Designing a minibinder for an acidic patch on a glutaredoxin

A protein surface that mixes aspartates with aromatic rings poses two chemical problems at once. Its carboxylates need water or polar partners, while its rings offer nonpolar faces to cover, and a binder has to accommodate both within a few turns of helix. The target here, a glutaredoxin family protein from an Acidimicrobiia bacterium, presents such a site.

Target sequence: MMVDRPYVELITKDNCPLCESGADTLRRATSKFKIDIREIDIFDDDDIYDAYSTRVPVVLAPNGSVIDEGKLSQAKLTPALLRLKVSG

Starting minibinder, 93 residues long: NGLSEEEREERAKRKFAVLVKILAKHMKKAGDAEAVSDLQKVLSKVGDLKIKVLADLLLNVMKKYEKRFKKAFKKQGKSKNYEDILKNVKAMQ

Predicted complex (target, then binder):
Amino acid sequence: MMVDRPYVELITKDNCPLCESGADTLRRATSKFKIDIREIDIFDDDDIYDAYSTRVPVVLAPNGSVIDEGKLSQAKLTPALLRLKVSG
Amino acid sequence: NGLSEEEREERAKRKFAVLVKILAKHMKKAGDAEAVSDLQKVLSKVGDLKIKVLADLLLNVMKKYEKRFKKAFKKQGKSKNYEDILKNVKAMQ
Repeated sequence: MMVDRPYVELITKDNCPLCESGADTLRRATSKFKIDIREIDIFDDDDIYDAYSTRVPVVLAPNGSVIDEGKLSQAKLTPALLRLKVSG
Repeated sequence: NGLSEEEREERAKRKFAVLVKILAKHMKKAGDAEAVSDLQKVLSKVGDLKIKVLADLLLNVMKKYEKRFKKAFKKQGKSKNYEDILKNVKAMQ
């Protein structure tokens, strides 16, 4: 059976302008590669809050590694997303 | 926006539970059984009380052990998380 589209996780919170601009940056980057974004709010899980609440927005690969955080940039996102798309 | 009062209350309680669990985790790491016990009591009341009452209870626990919370979180490299938790709980009042 096929594997669905690759994805990244965006760790975010409400009332966070940096998170909002980061989500826009990530959407632009992922649209080039047909990569899904799974948004996770820091308040939905205590381990997520503990790890990332002061670092948001954080973009995670499926294996849990951090692709980019804080002020997200196309320069960091694009190479990582390309690697994710190629390696599946 | 568009949420009922009940939905807003339930959403706030889920966030509250996360904050209490984080406080308890770090105080358990610090070996502070008294603070952990009081935090677990607050957590057990989430289903029974309104969020504003829960926030007041948690703030009372945080004040009771204030120096120990700050010391534990600082030692664990989590001082910023502690300040964020305090800010969020105050916003729930």

Every structure and outcome below is computed, and none has been tested at the bench.

On the target, Asp46, Asp47, Tyr49, Asp50 and Ala51 are helical, while Asp14, Phe43, Asp45, Ser53 and Thr54 lie in loops. The binder faces them with its helices 1 and 4. Each variant makes one change to the running best, initially the starting design, and is compared with it. A change is carried forward only when it is predicted to strengthen binding.

1. Q: Binder Arg11, on helix 1, only grazes target Asp14. What happens on changing Arg11 to Lys? A: Predicted binding stays about the same, so Arg11 remains. The lysine forms a salt bridge with Asp14, but an ion pair at the edge of an interface may gain little over leaving both charges in water.

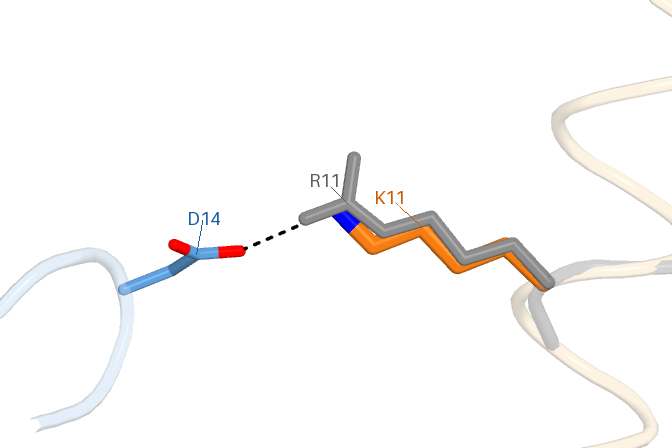
Arg11 to Lys beside target Asp14, with the old side chain in gray, the new one in orange and target residues in blue. Throughout, dashed lines are the polar contacts of just the one model drawn; a bond that most other predictions lack is treated as absent in the text.

2. Q: On helix 4, binder Ile85 rests against target Tyr49. How does Ile85 to Leu fare? A: It makes no appreciable difference to predicted binding and is not kept. Leucine only brushes Tyr49, while binder Asn81 picks up contact with target Thr54. The small loss and the small gain may offset each other.

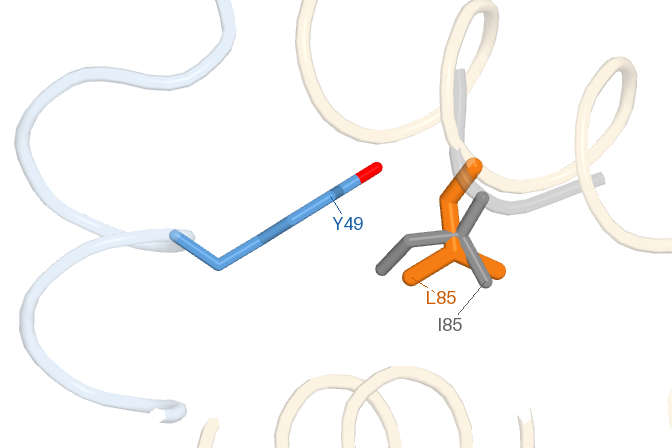
Ile85 to Leu, shown with target Tyr49.

3. Q: Binder Lys25, on helix 1, forms salt bridges with target Asp47 and Asp50. What follows from changing Lys25 to Tyr? A: The change is predicted to weaken binding, and lysine stays. The variant has no reliably modelled position on the target, so its contacts are unknown. A likely cause is that a neutral ring cannot replace a positive charge between two carboxylates.

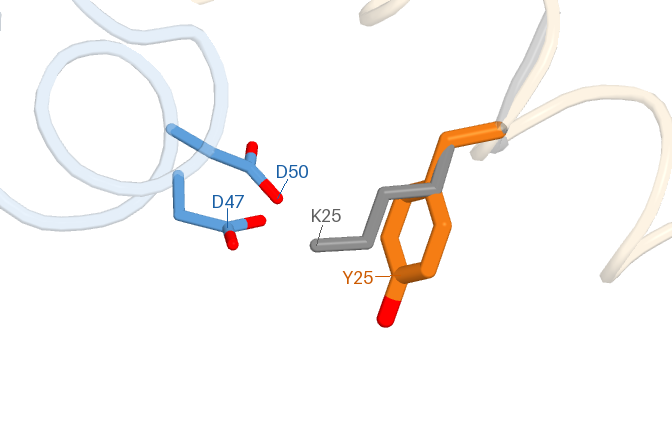
Lys25 to Tyr, overlaid on the earlier design's pose, with target Asp47 and Asp50.

4. Q: Binder Leu19, on helix 1, lies against target Phe43 and Tyr49. What does Leu19 to Glu do? A: Binding is predicted to weaken, so the change is dropped. The modelled complex is too uncertain to read, but glutamate would presumably pay to shed its water beside two rings, and it brings negative charge to an already acidic site.

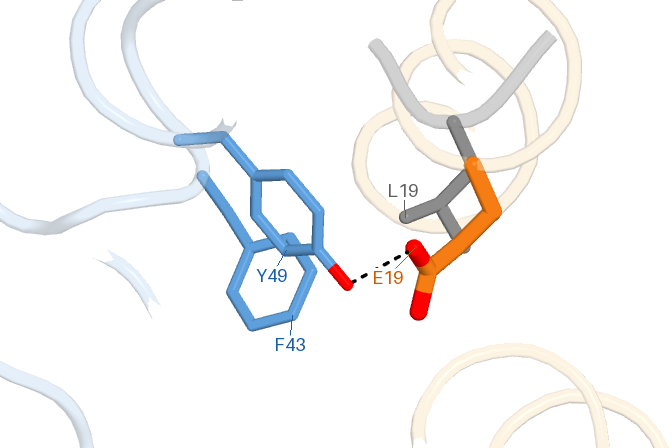
Leu19 to Glu, shown with target Phe43 and Tyr49.

5. Q: Binder Val18, also on helix 1, touches target Asp46 and Tyr49. What is the effect of Val18 to Lys? A: It is predicted to weaken binding, and valine is retained. No dependable arrangement of the two proteins emerges. Although lysine could in principle pair with an aspartate, this position probably needs a compact nonpolar group against the tyrosine.

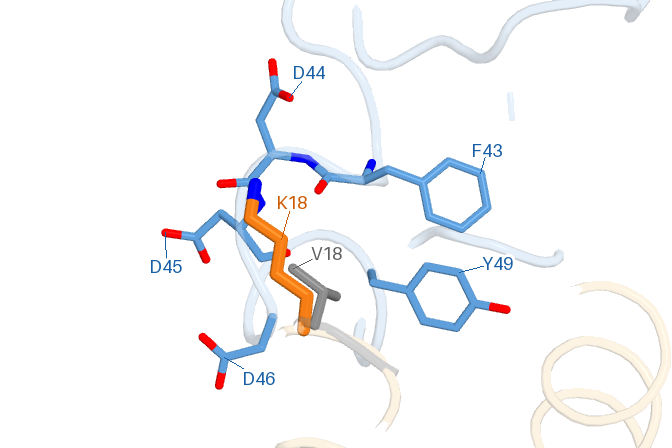
Val18 to Lys, overlaid on the earlier design's pose, with target Phe43, Asp44, Asp45, Asp46 and Tyr49.

6. Q: Binder Arg11 still has its glancing contact with target Asp14. What comes of changing Arg11 to His? A: Predicted binding is essentially unchanged, and the running best stands. Histidine makes no lasting contact with the target. With arginine, lysine and histidine all faring alike, position 11 appears to contribute little.

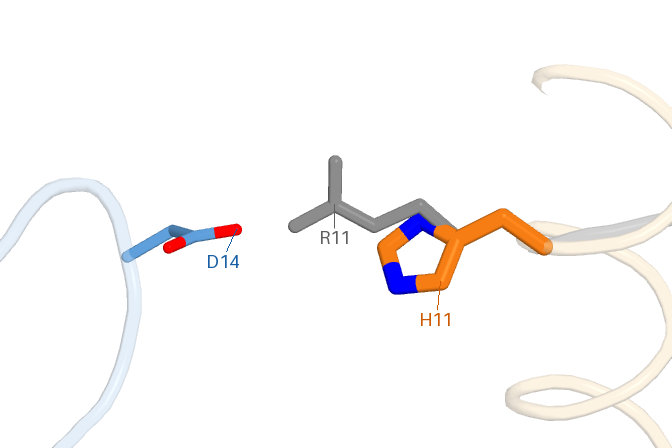
Arg11 to His, shown with target Asp14.

7. Q: Binder Ile22, on helix 1, sits against target Asp46 and Tyr49. How does the design respond to Ile22 to Arg? A: This change is predicted to weaken binding greatly and is discarded. The variant cannot be placed on the target with confidence. Arginine is plausibly too long for this spot, whatever attraction it has for the surrounding aspartates.

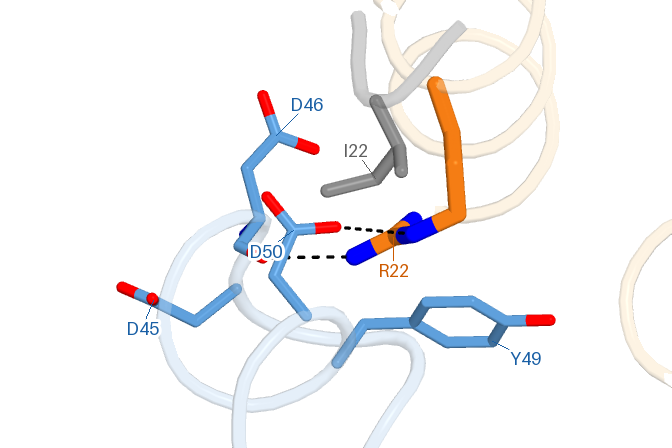
Ile22 to Arg, shown with target Asp45, Asp46, Tyr49 and Asp50.

8. Q: At the same binder position, against target Asp46 and Tyr49, what about Ile22 to Met? A: Methionine is predicted to weaken binding, though less than arginine, and is not kept. Again there are no trustworthy contacts to inspect. Since methionine is nonpolar, the result suggests that length or shape matters here as well as polarity.

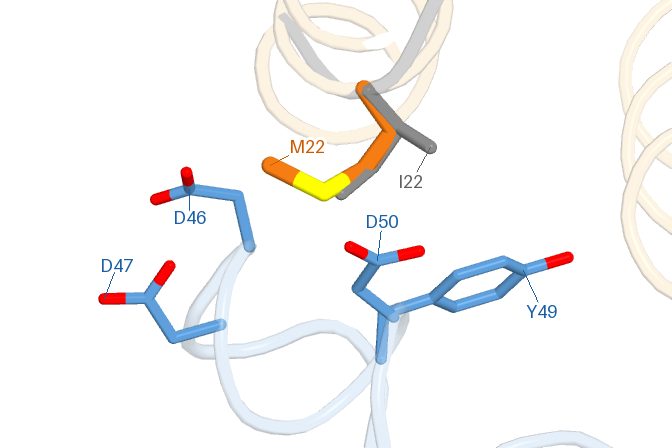
Ile22 to Met, overlaid on the earlier design's pose, with target Asp46, Asp47, Tyr49 and Asp50.

9. Q: Binder Lys25 pairs with target Asp47 and Asp50. What happens with Lys25 to Arg? A: The change is predicted to strengthen binding, and this variant becomes the running best. Arginine keeps both salt bridges, adds one to target Asp46 and lies against Asp50, although binder Asn88 loses its hydrogen bond to target Tyr49. The broad guanidinium group can donate hydrogen bonds in several directions, which probably suits clustered carboxylates better than lysine's single amine.

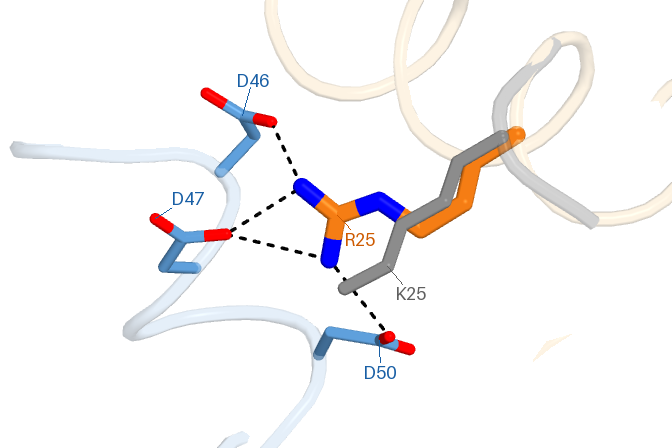
Lys25 to Arg, shown with target Asp46, Asp47 and Asp50.

10. Q: With Arg25 in place, binder Ile22 touches target Asp46, Tyr49 and Asp50. What does Ile22 to Val do? A: It is predicted to strengthen binding greatly, and Val22 joins Arg25 in the running best. Valine touches the same target residues, but its neighbours gain contacts: binder Val18 with target Asp45, binder Arg25 with target Asp47, and binder His26 with target Asp50. Removing one carbon seems to let helix 1 settle more snugly, which also fits the results for the longer methionine and arginine.

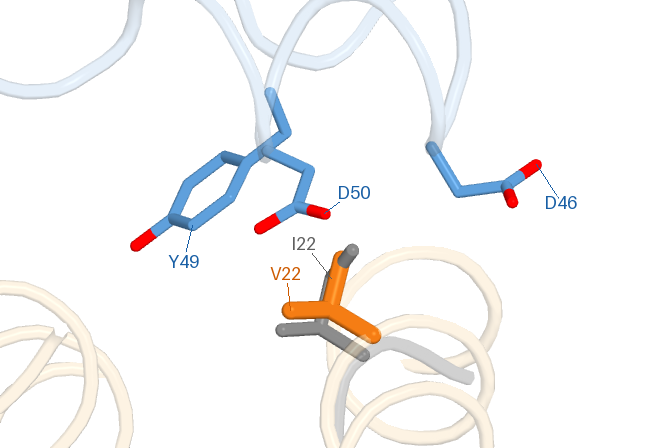
Ile22 to Val, shown with target Asp46, Tyr49 and Asp50.

11. Q: Binder Asn81, on helix 4, lightly brushes target Tyr49, Asp50, Ser53 and Thr54. How does Asn81 to Val fare? A: Binding is predicted to strengthen, so Val81 is carried forward too. Its own contacts are just as light, but binder Asp84 now forms a hydrogen bond to target Tyr49 and leans on target Thr54. The benefit may therefore be indirect, arising from the way helix 4 sits.

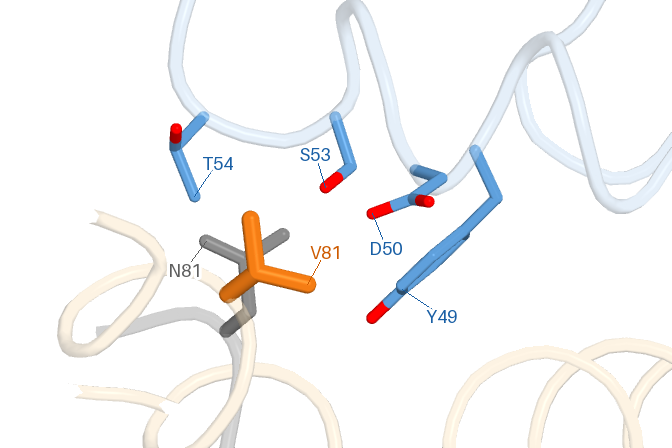
Asn81 to Val, shown with target Tyr49, Asp50, Ser53 and Thr54.

12. Q: Binder Lys15, on helix 1, lies against target Phe43. What is the effect of Lys15 to Arg? A: Predicted binding holds about level, and lysine stays. Arginine keeps the Phe43 contact and forms salt bridges with target Asp14 and Asp41, while binder Arg11 also pairs with Asp14. As in variant 1, ion pairs on this side of the site seem to add little, perhaps because water competes for them.

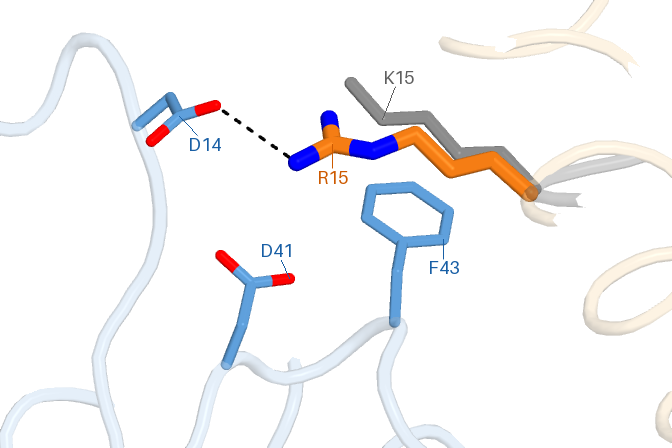
Lys15 to Arg, shown with target Asp14, Asp41 and Phe43.

13. Q: Binder Leu19 contacts the rings of target Phe43 and Tyr49. What follows from Leu19 to Ser? A: The change is predicted to weaken binding and is set aside. Serine scarcely reaches Phe43. Target Tyr49 also loses its contact with binder Val22 and its hydrogen bond to binder Asp84, and binder Val18 parts from target Asp45. Together with the glutamate result, this suggests that nonpolar bulk at position 19 supports the surrounding interface.

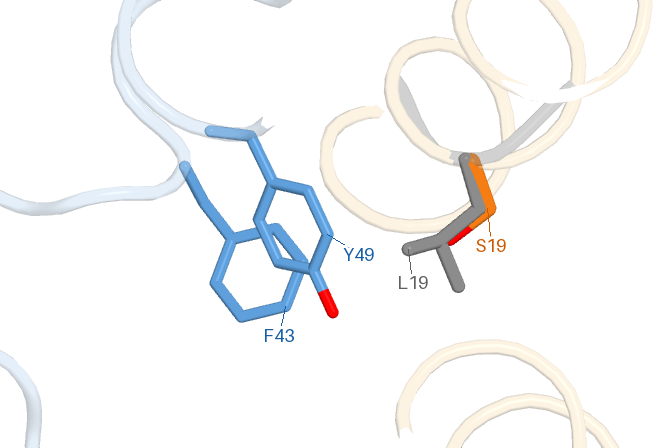
Leu19 to Ser, shown with target Phe43 and Tyr49.

14. Q: Binder Lys15 has target Phe43 as its packing partner. What happens on changing Lys15 to Leu? A: Binding is predicted to weaken sharply, so lysine remains. Leucine touches target Phe43 and Tyr49, and binder Arg11 and Arg14 gain salt bridges to target Asp14 and Asp44, respectively. However, binder Val18 and Leu19 both lose contact with Phe43. A branched side chain may displace its neighbours from the ring where flexible lysine or arginine does not, and the lost positive charge may also matter.

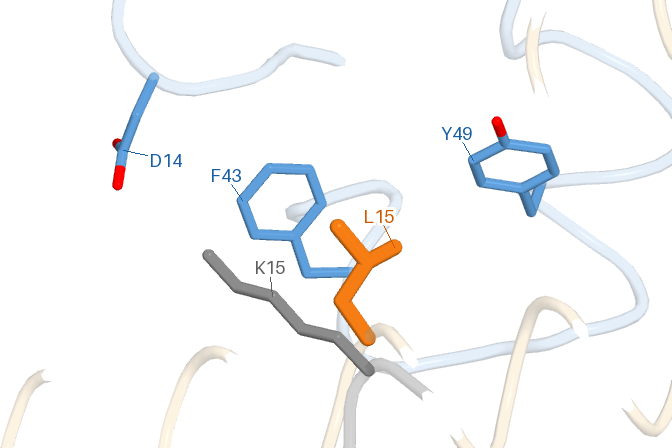
Lys15 to Leu, shown with target Asp14, Phe43 and Tyr49.

15. Q: Binder Lys78, on helix 4, forms a salt bridge with target Asp50 and a hydrogen bond to its backbone. What does Lys78 to Ile do? A: It is predicted to weaken binding and is not adopted. Isoleucine finds no steady partner, and binder Arg25 no longer nestles against target Asp47. The likely cost is the loss of the amine, since a hydrocarbon can make neither interaction with Asp50.

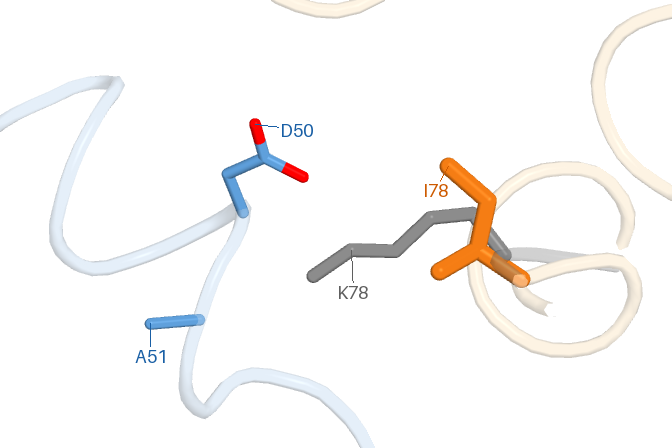
Lys78 to Ile, shown with target Asp50 and Ala51.

16. Q: Binder Ile85 rests on target Tyr49. How does the design respond to Ile85 to Trp? A: Tryptophan is predicted to weaken binding by a wide margin, and isoleucine stays. Despite its size, the new ring only skims Tyr49. Binder Asn88 gains contact with target Phe43, while binder Val22 loses contact with target Asp50. Leucine was tolerated here earlier, so the trouble is probably bulk that shifts the binder's seating.

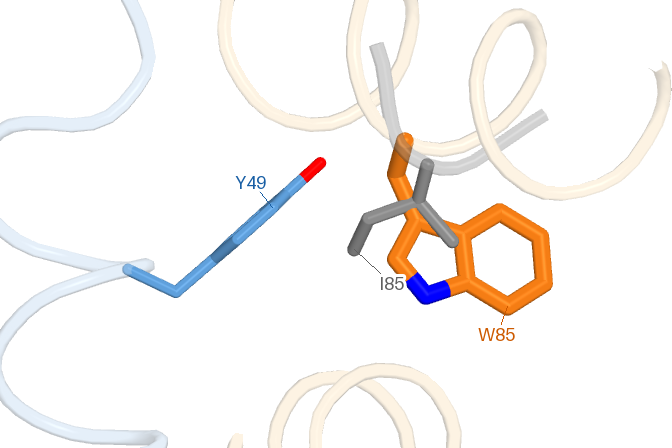
Ile85 to Trp, shown with target Tyr49.

17. Q: Binder Val22 touches target Asp46, Tyr49 and Asp50. With Val81 now present, what comes of Val22 to Ile? A: The change is predicted to weaken binding greatly, so valine is kept. Isoleucine holds on to Asp46 and Asp50 but loses Tyr49. Binder Val18 also loses its packing against target Asp45, as does binder Arg25 against target Asp47. This largely mirrors variant 10 and supports the idea that one extra carbon disturbs the fit of helix 1.

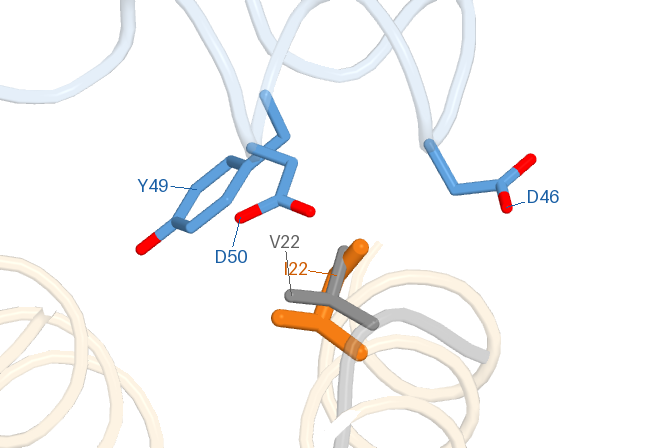
Val22 to Ile, shown with target Asp46, Tyr49 and Asp50.

18. Q: Binder Lys21, on helix 1, leans against target Asp46. What is the effect of Lys21 to Thr? A: Binding is predicted to weaken, and the running best stands. Threonine still touches Asp46, but binder Val18, Val22 and Arg25 lose their packing against target Asp45, Tyr49 and Asp47, respectively. Removing a positive charge near the aspartates may be responsible, as may threonine's poorer fit in a helix.

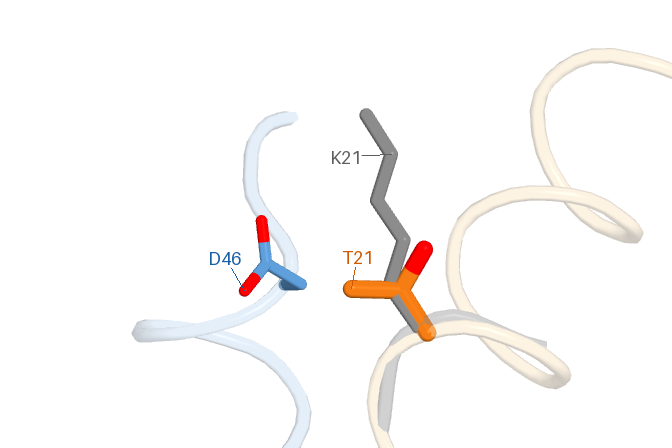
Lys21 to Thr, shown with target Asp46.

The best design overall is variant 11, which combines Lys25 to Arg, Ile22 to Val and Asn81 to Val. It is predicted to bind far more strongly than the start, and its interface is modelled with confidence.

Final sequence: NGLSEEEREERAKRKFAVLVKVLARHMKKAGDAEAVSDLQKVLSKVGDLKIKVLADLLLNVMKKYEKRFKKAFKKQGKSKVYEDILKNVKAMQ

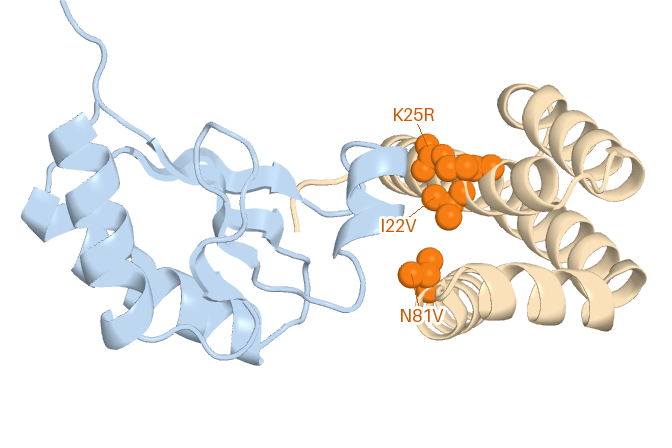
The whole final complex, with the target in pale blue, the binder in pale orange and the side chains that differ from the start as orange spheres.

Against this target, the predictions favor a closely fitted nonpolar core with positive charges beside it. On binder helix 1, Val18 and Leu19 cover target Phe43 and Tyr49, and position 22 does best with valine, the smallest residue tried there. On helix 4, position 85 suits a medium aliphatic side chain and position 81 prefers valine to asparagine, while binder Asp84 and Asn88 both form hydrogen bonds to Tyr49 in the final model.

Around that core, the predictions favor arginine at binder position 25 to span target Asp46, Asp47 and Asp50, with binder His26 and Lys78 also engaging Asp50. They prefer lysine to threonine at position 21 and accept lysine or arginine at position 15, whereas extra salt bridges toward target Asp14 bring no evident gain. The changes they disfavor are lysine at 18, glutamate or serine at 19, side chains larger than valine at 22, a bulky ring at 85, and neutral replacements for the positive residues at 15, 21, 25 and 78.